# Point mutations in a minibinder against Sphingomonas NusG

Target, transcription antitermination factor NusG from Sphingomonas: MGRAVEADDWCILTTASVRTLALAASLRESGMRAWTPVRTERRKGRGKSRNEVVSFDVAITPTFVFVGAEHKAELIQAGYLPVSPYPAFRIMRHRGAIPVIADASLAPLRAAEDRFRRSLLKSTRQRVEAGTTWRMTKGAFAGMTGIVERGGDKDARVSFGSGFVVTIASYLFGTDVVQAGTEPDLGLAA

Starting minibinder, 91 residues: NKEEEKEYFEVILTAIEILLPGPEKFKSFIKKQLKKGISKLEGDEELKERLSKAKNRLVELLDETEEYSEEVIEKAKKYIKEMKEILKEDD

This is the structural model for those sequences.
């Protein structure tokens, strides 16, 4: 308790390994800064789907969920409620104190999560066709919509107008760049 | 792929290193994740054996106490570093 808490610091929650992803999701749905690193695994399906490859998320650190340190008091109070709104958890303690982890200390886990995600995307690379419209979801250009001038197997040139053209790796299409105009089809009848 | 599984194992070692200050319930996590990670290093029984020996020393150290002193934590980090070096030597 003698150390200053920074705004982007983290605490650690523990839970049963099978509840790890559900706990992180529940905390995020309630508006908390919560995260557990995941890796997407692919396996053969079962039964009818055994000729298909099925993707699912697996926790990299089963049992552990990171939460913003600013949520500490609220999470302590949740532990005293007769019925918790969250899957069962405990706040990690060491010698009676709740350890606070600097955001920078989690960078290797974020980097690993990103590397696994990108490796998976490369193995399922999609061809990007010229003329299609896409929107950036991340980075300095988030929210911008552009038109593919030249597609390809490895990268695509995307024009955002006024001579602003960016070359984007093809494996980023579908996650970091999403196709614009793919809204639900609510008005069509056969 | 074997290279991807080695990278994953190194990430698990890093995660354990980050989490060491909180010892309760971490023994089961450590045992399960290290055993699983070693088993996925297919086709390299010598690597598996060296990693298993280092893992067993780490587990034995952590089984000795319910609360981890700073000395125990630092020794545990040393064993984690050994496993990382073993992975690098195999490259």
């Amino acid at each position: 308790m003698g150390r200053a808490v920074e705004a982007d610091d983290w605490c650690i929650l523990t839970t049963a390994s099978v509840r790890t992803l559900a706990l992180a999701a529940s905390l995020r749905e309630s508006g908390m800064r919560a995260w557990t690193p995941v890796r997407t695994e692919r396996r053969k399906g079962r039964g009818k789907s055994r000729n298909e490859v099925v993707s699912f998320d697996v926790a990299i650190t089963p049992t552990f969920v990171f939460v913003g340190a600013e949520h500490k008091a609220e999470l302590i109070q949740a532990g005293y409620l007769p019925v918790s709104p969250y899957p069962a958890f405990r706040i990690m303690r060491h010698r009676g104190a709740i350890p606070v982890i600097a955001d920078a200390s989690l960078a290797p886990l974020r980097a690993a999560e990103d590397r696994f995600r990108r490796s998976l995307l490369k193995s399922t690379r999609q061809r990007v066709e010229a003329g299609t419209t896409w929107r950036m979801t991340k980075g300095a250009f988030a929210g911008m919509t552009g038109i593919v001038e030249r597609g390809g197997d490895k990268d695509a040139r995307v024009s955002f107008g006024s001579g602003f053209v960016v070359t984007i790796a093809s494996y980023l299409f579908g996650t970091d760049v999403v196709q614009a105009g793919t809204e639900p089809d609510l008005g069509l009848a056969a | 792929n074997k290279e991807e599984e080695k990278e994953y194992f190194e990430v698990i070692l890093t995660a354990i290193e980050i989490l060491l200050p909180g010892p309760e319930k971490f023994k089961s996590f450590i045992k399960k994740q290290l055993k699983k990670g070693i088993s996925k290093l297919e086709g390299d029984e010598e690597l598996k054996e060296r990693l298993s020996k280092a893992k067993n020393r780490l587990v034995e150290l952590l089984d000795e106490t319910e609360e981890y002193s700073e000395e125990v934590i630092e020794k545990a980090k040393k064993y984690i570093k050994e496993m990382k070096e073993i992975l690098k030597e195999d490259d």

In the starting model, binder helix 1 lay across a largely hydrophobic site. Binder Y8, V11, T14 and I18 met the target helix spanning L106 to F116, while binder L19 reached target strand residues I12, F64 and F66. Binder E5 and E7 formed salt bridges with target R39 and R115, respectively, and binder helix 2 covered the target loop around P62.

All structures and effects on binding were computed from predictions of the interface, not measured. Each mutant was made from and compared with the current lead, initially the starting design.

## E4P

Binder E4, near the start of helix 1, grazed target F116 and S119. Due to E4P, the predicted interaction was reinforced, and the mutation was carried forward. The proline made no stable target contact, and the backbone hydrogen bond from binder P21 to target H94 disappeared, so the contacts did not explain the gain.

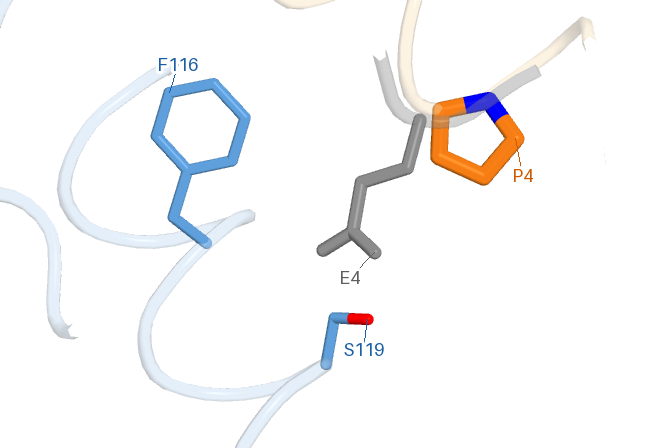
E4P beside target F116 and S119, with the old side chain in gray, the new one in orange and target residues in blue. Throughout, dashed lines are the polar contacts of just the one model drawn; the text goes by what most predictions agree on, which may be fewer bonds.

## K25M

Binder K25, in the loop after helix 1, had no persistent target contact. K25M yielded a binder predicted to grip the target less firmly than the current lead, and it was set aside. The methionine did rest against target M92, but this hydrophobic contact apparently failed to compensate for replacing the lysine.

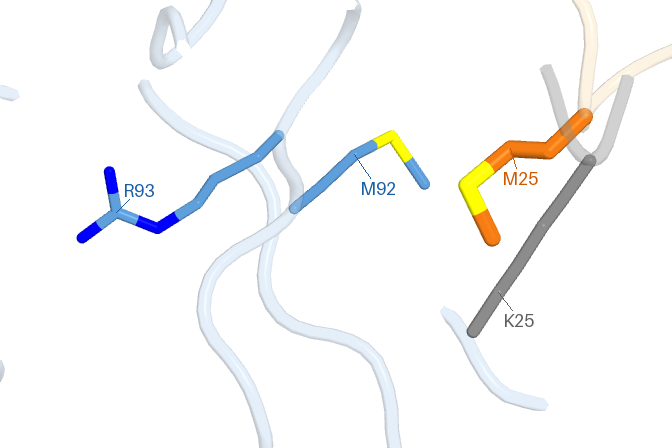
K25M near target M92 and R93, with the earlier binder superimposed on the new pose.

## K25V

The same unengaged loop lysine was changed to a short, branched valine. The computed outcome for target engagement was a loss, and K25 was retained. Valine found no steady partner, and binder E67 lost contact with target R95. Since both hydrophobic replacements fared worse, this position may prefer a charged or polar side chain.

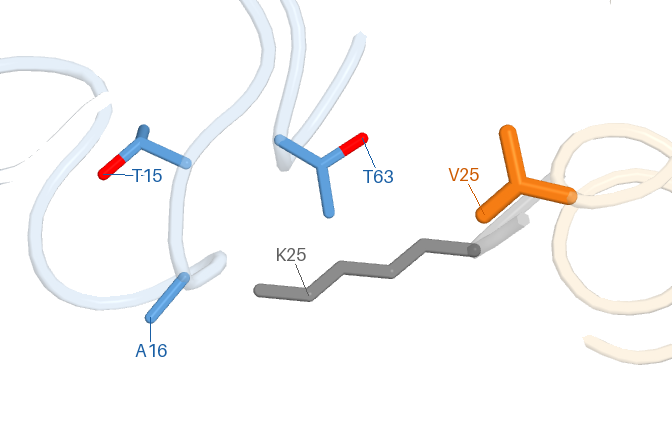
K25V with target T15, A16 and T63.

## E70Q

Binder E70 sat in helix 4, away from the target. Bearing E70Q, the binder was predicted to bind less strongly, and the mutant was dropped. Glutamine did not engage the target either, but the contact between binder E67 and target R95 was lost. Removing a negative charge may have acted indirectly on that pairing.

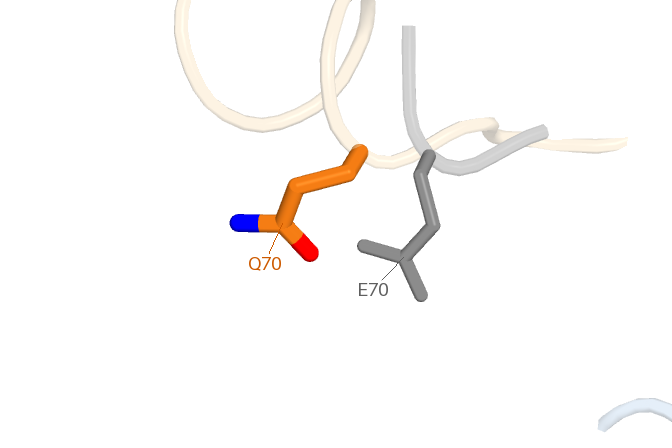
E70Q, with no target residue near enough to be drawn.

## P21Q

Binder P21, near the end of helix 1, lay against target H94. P21Q was expected to weaken the complex greatly and was not kept. The mutant could not be placed reliably on the target, leaving its contacts unknown. Proline's constrained backbone may have helped shape the end of the helix for this surface.

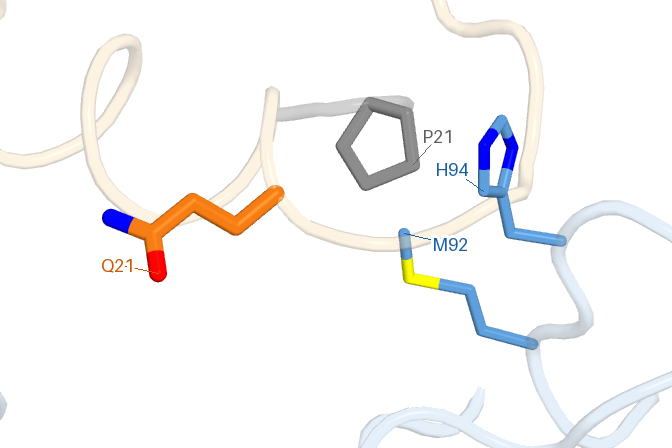
P21Q near target M92 and H94, with the mutant superimposed on the earlier design's pose.

## G22Y

Binder G22, at the end of helix 1, only brushed target M92. G22Y rendered the modelled binder far stickier toward the target and joined E4P in the current lead.

The tyrosine packed against target loop residues M92, H94 and P99, and the binder shifted its pose. Binder P4 now met target S119, L120 and S123, while binder L19 lost target I12 and F66, and binder P21 no longer lay against target H94. The aromatic ring probably covered surface that glycine had left bare, although the repositioning may also have contributed.

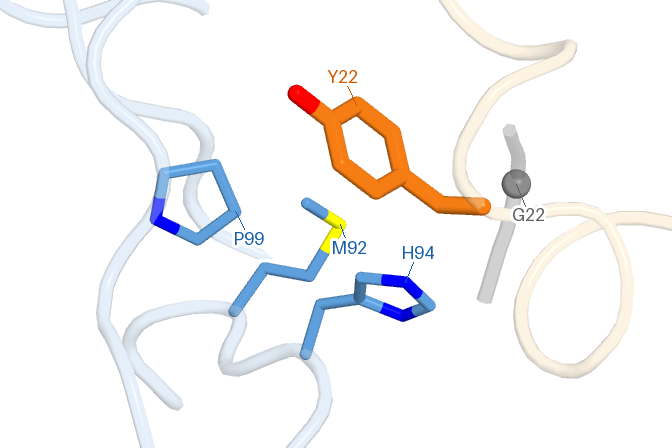
G22Y with target M92, H94 and P99, the earlier binder being superimposed on the new pose.

## E24D

Binder E24, in the loop after helix 1, formed a hydrogen bond with target H94. With E24D, the predicted interaction was essentially undisturbed, and the current lead stood. Aspartate, one methylene shorter, held no stable target contact, suggesting that the hydrogen bond had contributed little.

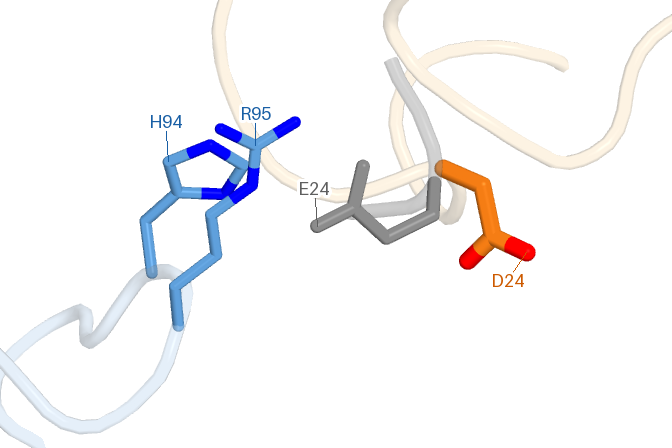
E24D beside target H94 and R95.

## E24A

E24A removed both the charge of binder E24 and the group that bonded to target H94. It yielded a binder expected to grip about as firmly as the current lead, and it was not adopted. Alanine made no lasting contact, while the backbone of binder P21 regained its hydrogen bond to target H94. The acidic side chain therefore appeared dispensable in this background.

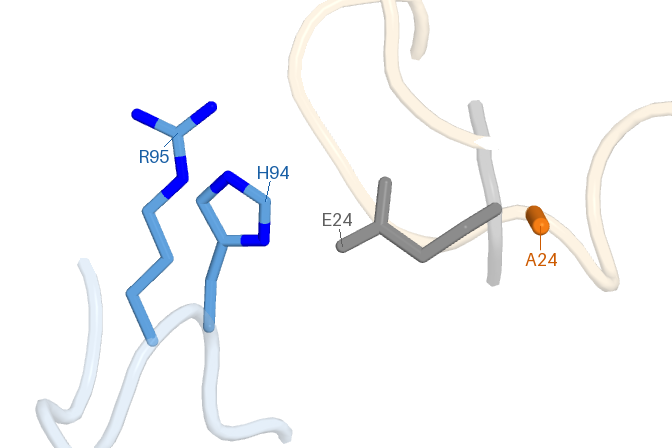
E24A beside target H94 and R95.

## Y22V

Binder Y22 lay against target M92, H94 and P99. The predicted outcome of Y22V was a large loss of engagement, so tyrosine stayed. Valine touched the same residues and binder E10 gained a salt bridge to target R115, but binder P4 came away from target S119, L120 and S123. With glycine and valine both far behind tyrosine, a large ring here probably helped seat the whole helix.

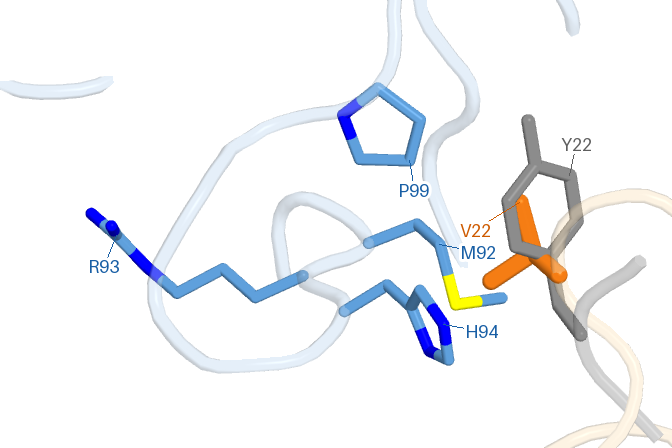
Y22V with target M92, R93, H94 and P99.

## Y8F

Binder Y8, in helix 1, was nestled against target R39, I60 and F116. Bearing Y8F, the binder bound with about the same computed strength, and the current lead was unchanged. Phenylalanine kept those partners, implying that the ring mattered more than the hydroxyl.

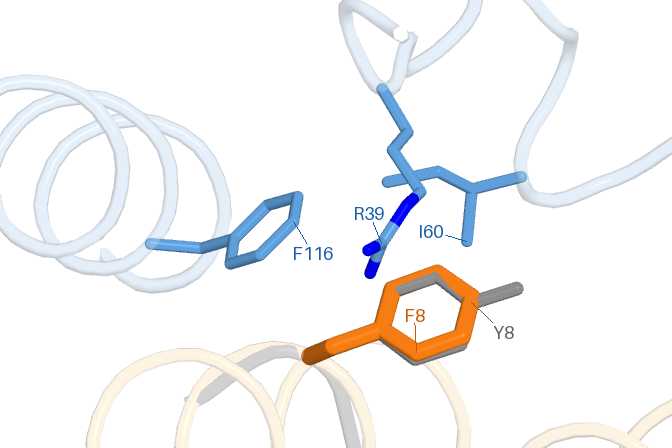
Y8F among target R39, I60 and F116.

## F29R

Binder F29, in helix 2, contacted target T61 and F64. F29R was expected to leave the complex about as stable and was not carried forward. Arginine lay against target P62 and F64, its aliphatic stem perhaps standing in for the ring. Elsewhere, binder P21 regained its backbone hydrogen bond to target H94, while binder K25 approached the like-charged target R90, changes that may have offset each other.

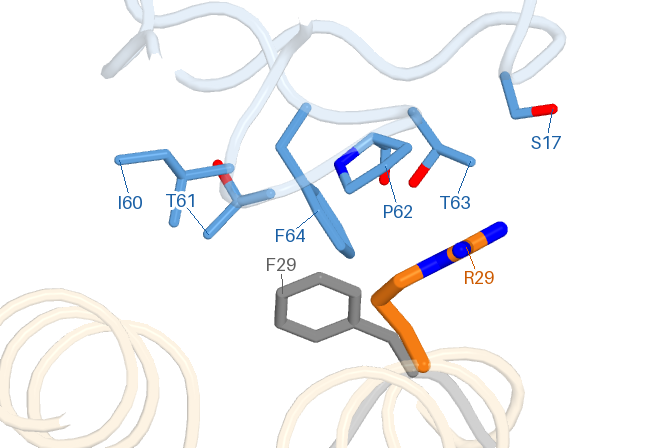
F29R with target S17, I60, T61, P62, T63 and F64.

## P23L

Binder P23, just after helix 1, had no consistent target contact. P23L made the binder stickier toward the target in the prediction and was added to the current lead, giving E4P+G22Y+P23L.

Leucine packed against target F64. Binder L19 recovered its contacts with target I12 and F66, and binder P21 its backbone hydrogen bond to target H94. The leucine likely extended the hydrophobic interface, and releasing proline's backbone constraint may have let its neighbors settle.

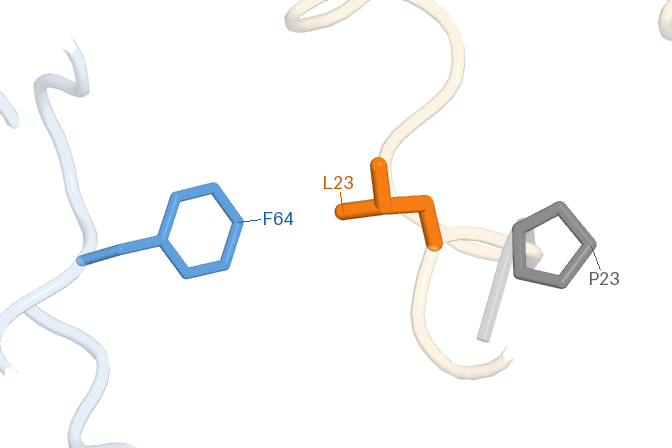
P23L beside target F64.

## P4K

Binder P4 rested on target helix residues S119, L120 and S123. Due to P4K, the modelled interaction was undermined, and proline was retained. Lysine kept only target L120. Binder E7 traded its salt bridge with target R115 for a hydrogen bond to target S119, and binder V11 and L19 lost target F116 and I12, respectively.

New contacts from binder E24 to target H94 and from the binder Y68 backbone to target R95 apparently did not compensate. As glutamate had also trailed proline, flexible charged side chains may suit this position poorly.

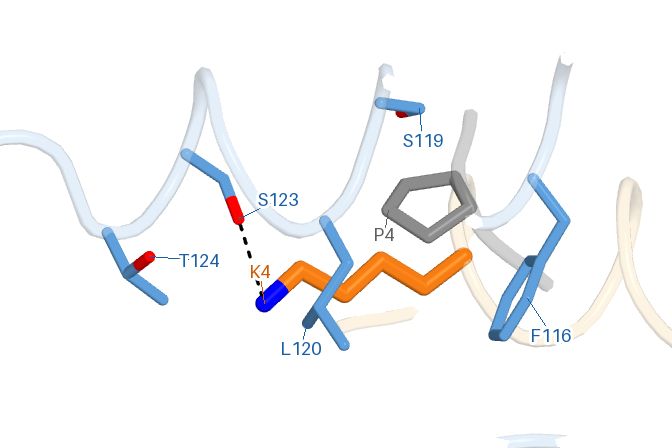
P4K with target F116, S119, L120, S123 and T124.

## K36L

Binder K36, in helix 2, made only glancing contact with target V58. K36L gave a binder predicted to hold the target about as firmly, and the current lead stood. Leucine formed no stable contact, so the position was probably too peripheral for this hydrophobic replacement to matter.

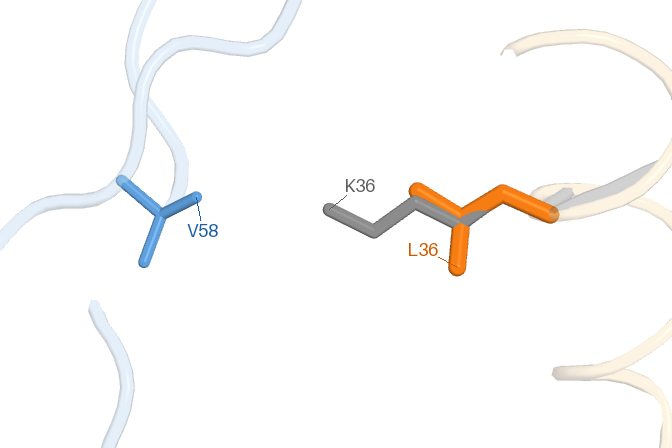
K36L near target V58.

## I12W

Binder I12, midway along helix 1, lightly touched target I60. The computed result of I12W was a large loss of engagement, and the mutant was discarded. Tryptophan merely skimmed target I60, T61 and P62. Binder F29 gained target T63, but binder P4 lost target S119 and L120, and binder T14 lost target L109. The bulky indole may have disturbed the seating of helix 1 without packing well itself.

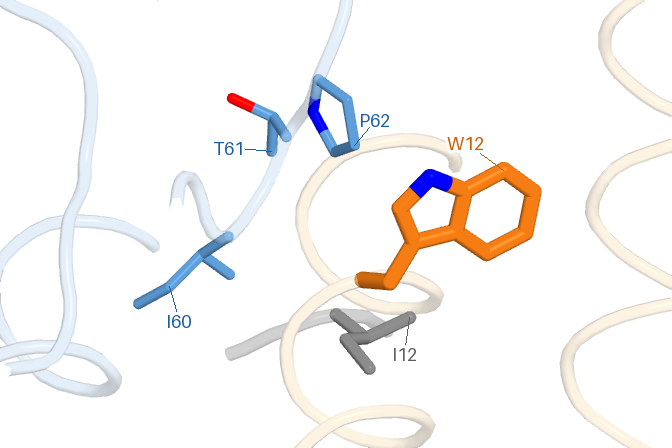
I12W beside target I60, T61 and P62.

## Y8F in the P23L background

Binder Y8 still contacted target R39, I60 and F116 when Y8F was repeated. Bearing this mutation, the binder showed essentially unchanged predicted strength, and tyrosine was kept. Phenylalanine preserved the same packing, although binder E67 lost its salt bridge to target R95. The hydroxyl again seemed unnecessary, and that salt bridge did not appear decisive on its own.

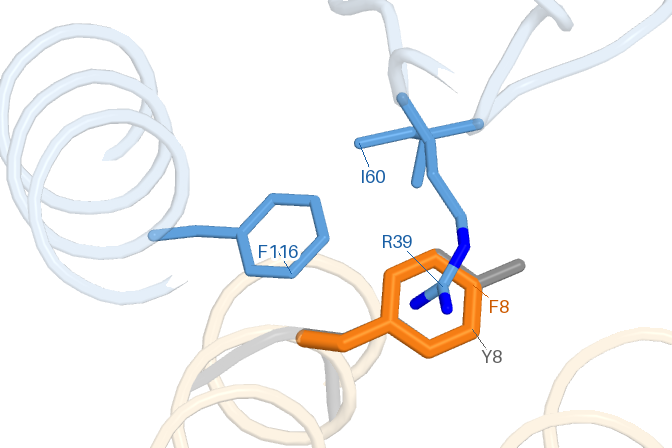
Y8F with target R39, I60 and F116.

## P4Y

Binder P4, in contact with target S119, L120 and S123, was changed to tyrosine. P4Y was expected to leave the strength of the complex about the same and was not adopted. Tyrosine packed against target F116 and L120 and hydrogen-bonded to the backbone of target T40. These contacts plausibly replaced proline's, consistent with a preference for uncharged rings over glutamate or lysine.

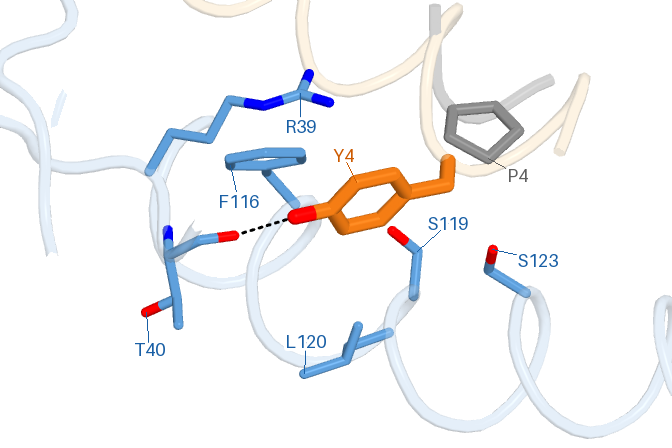
P4Y with target R39, T40, F116, S119, L120 and S123.

## A15G

Binder A15, in helix 1, sat against target L109. A15G left the modelled binder about as sticky toward the target as before, and alanine remained. Glycine only grazed target T61 and L109, suggesting that the methyl group had added little.

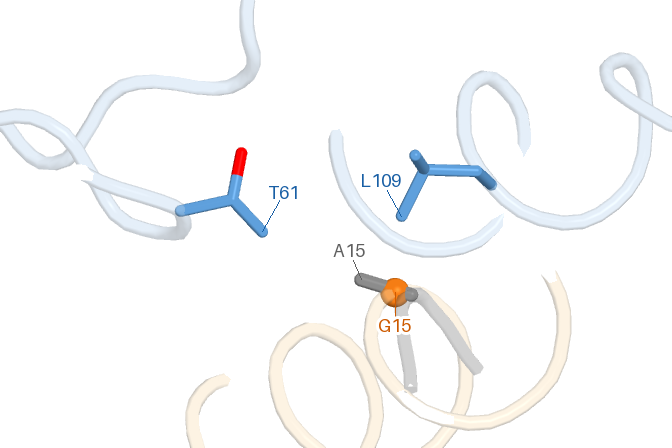
A15G near target T61 and L109.

## The best design and what the target favored

The best design was E4P+G22Y+P23L, predicted to bind far better than the starting design and modelled with a confident interface.

Final sequence: NKEPEKEYFEVILTAIEILLPYLEKFKSFIKKQLKKGISKLEGDEELKERLSKAKNRLVELLDETEEYSEEVIEKAKKYIKEMKEILKEDD

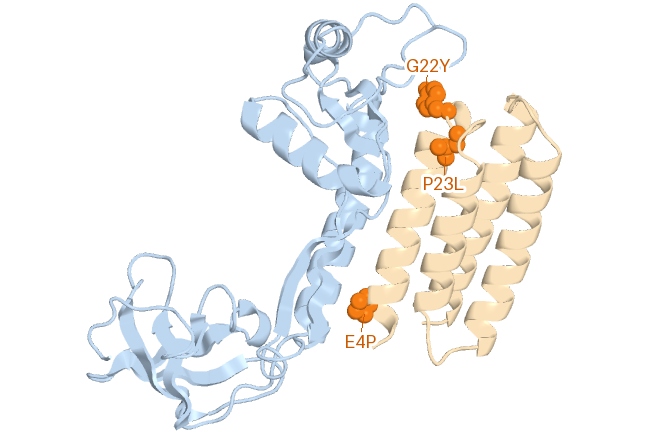
The whole final complex, with the target in pale blue, the binder in pale orange and the side chains introduced by E4P+G22Y+P23L as orange spheres.

The predictions favored a hydrophobic face along binder helix 1, secured at both ends. At one end, they favored a large aromatic residue at binder position 22, which finally met target I12, M92, H94, P99 and I101. It was best flanked by proline at 21 and by leucine at 23, against target F64. At the other end, binder position 4 did best with proline or tyrosine near target L120.

Between them, either tyrosine or phenylalanine served at binder position 8. Binder V11, T14, I18, L19 and F26 supplied further packing, and binder E5 and E7 paired with target R39 and R115, although none of these was tested by mutation. Binder positions 15, 24, 29 and 36 tolerated the replacements tried.

The predictions disfavored a binder with glycine or valine at 22, glutamine at 21 or 70, tryptophan's bulk at 12, a charged side chain at 4, or a hydrophobic replacement for K25.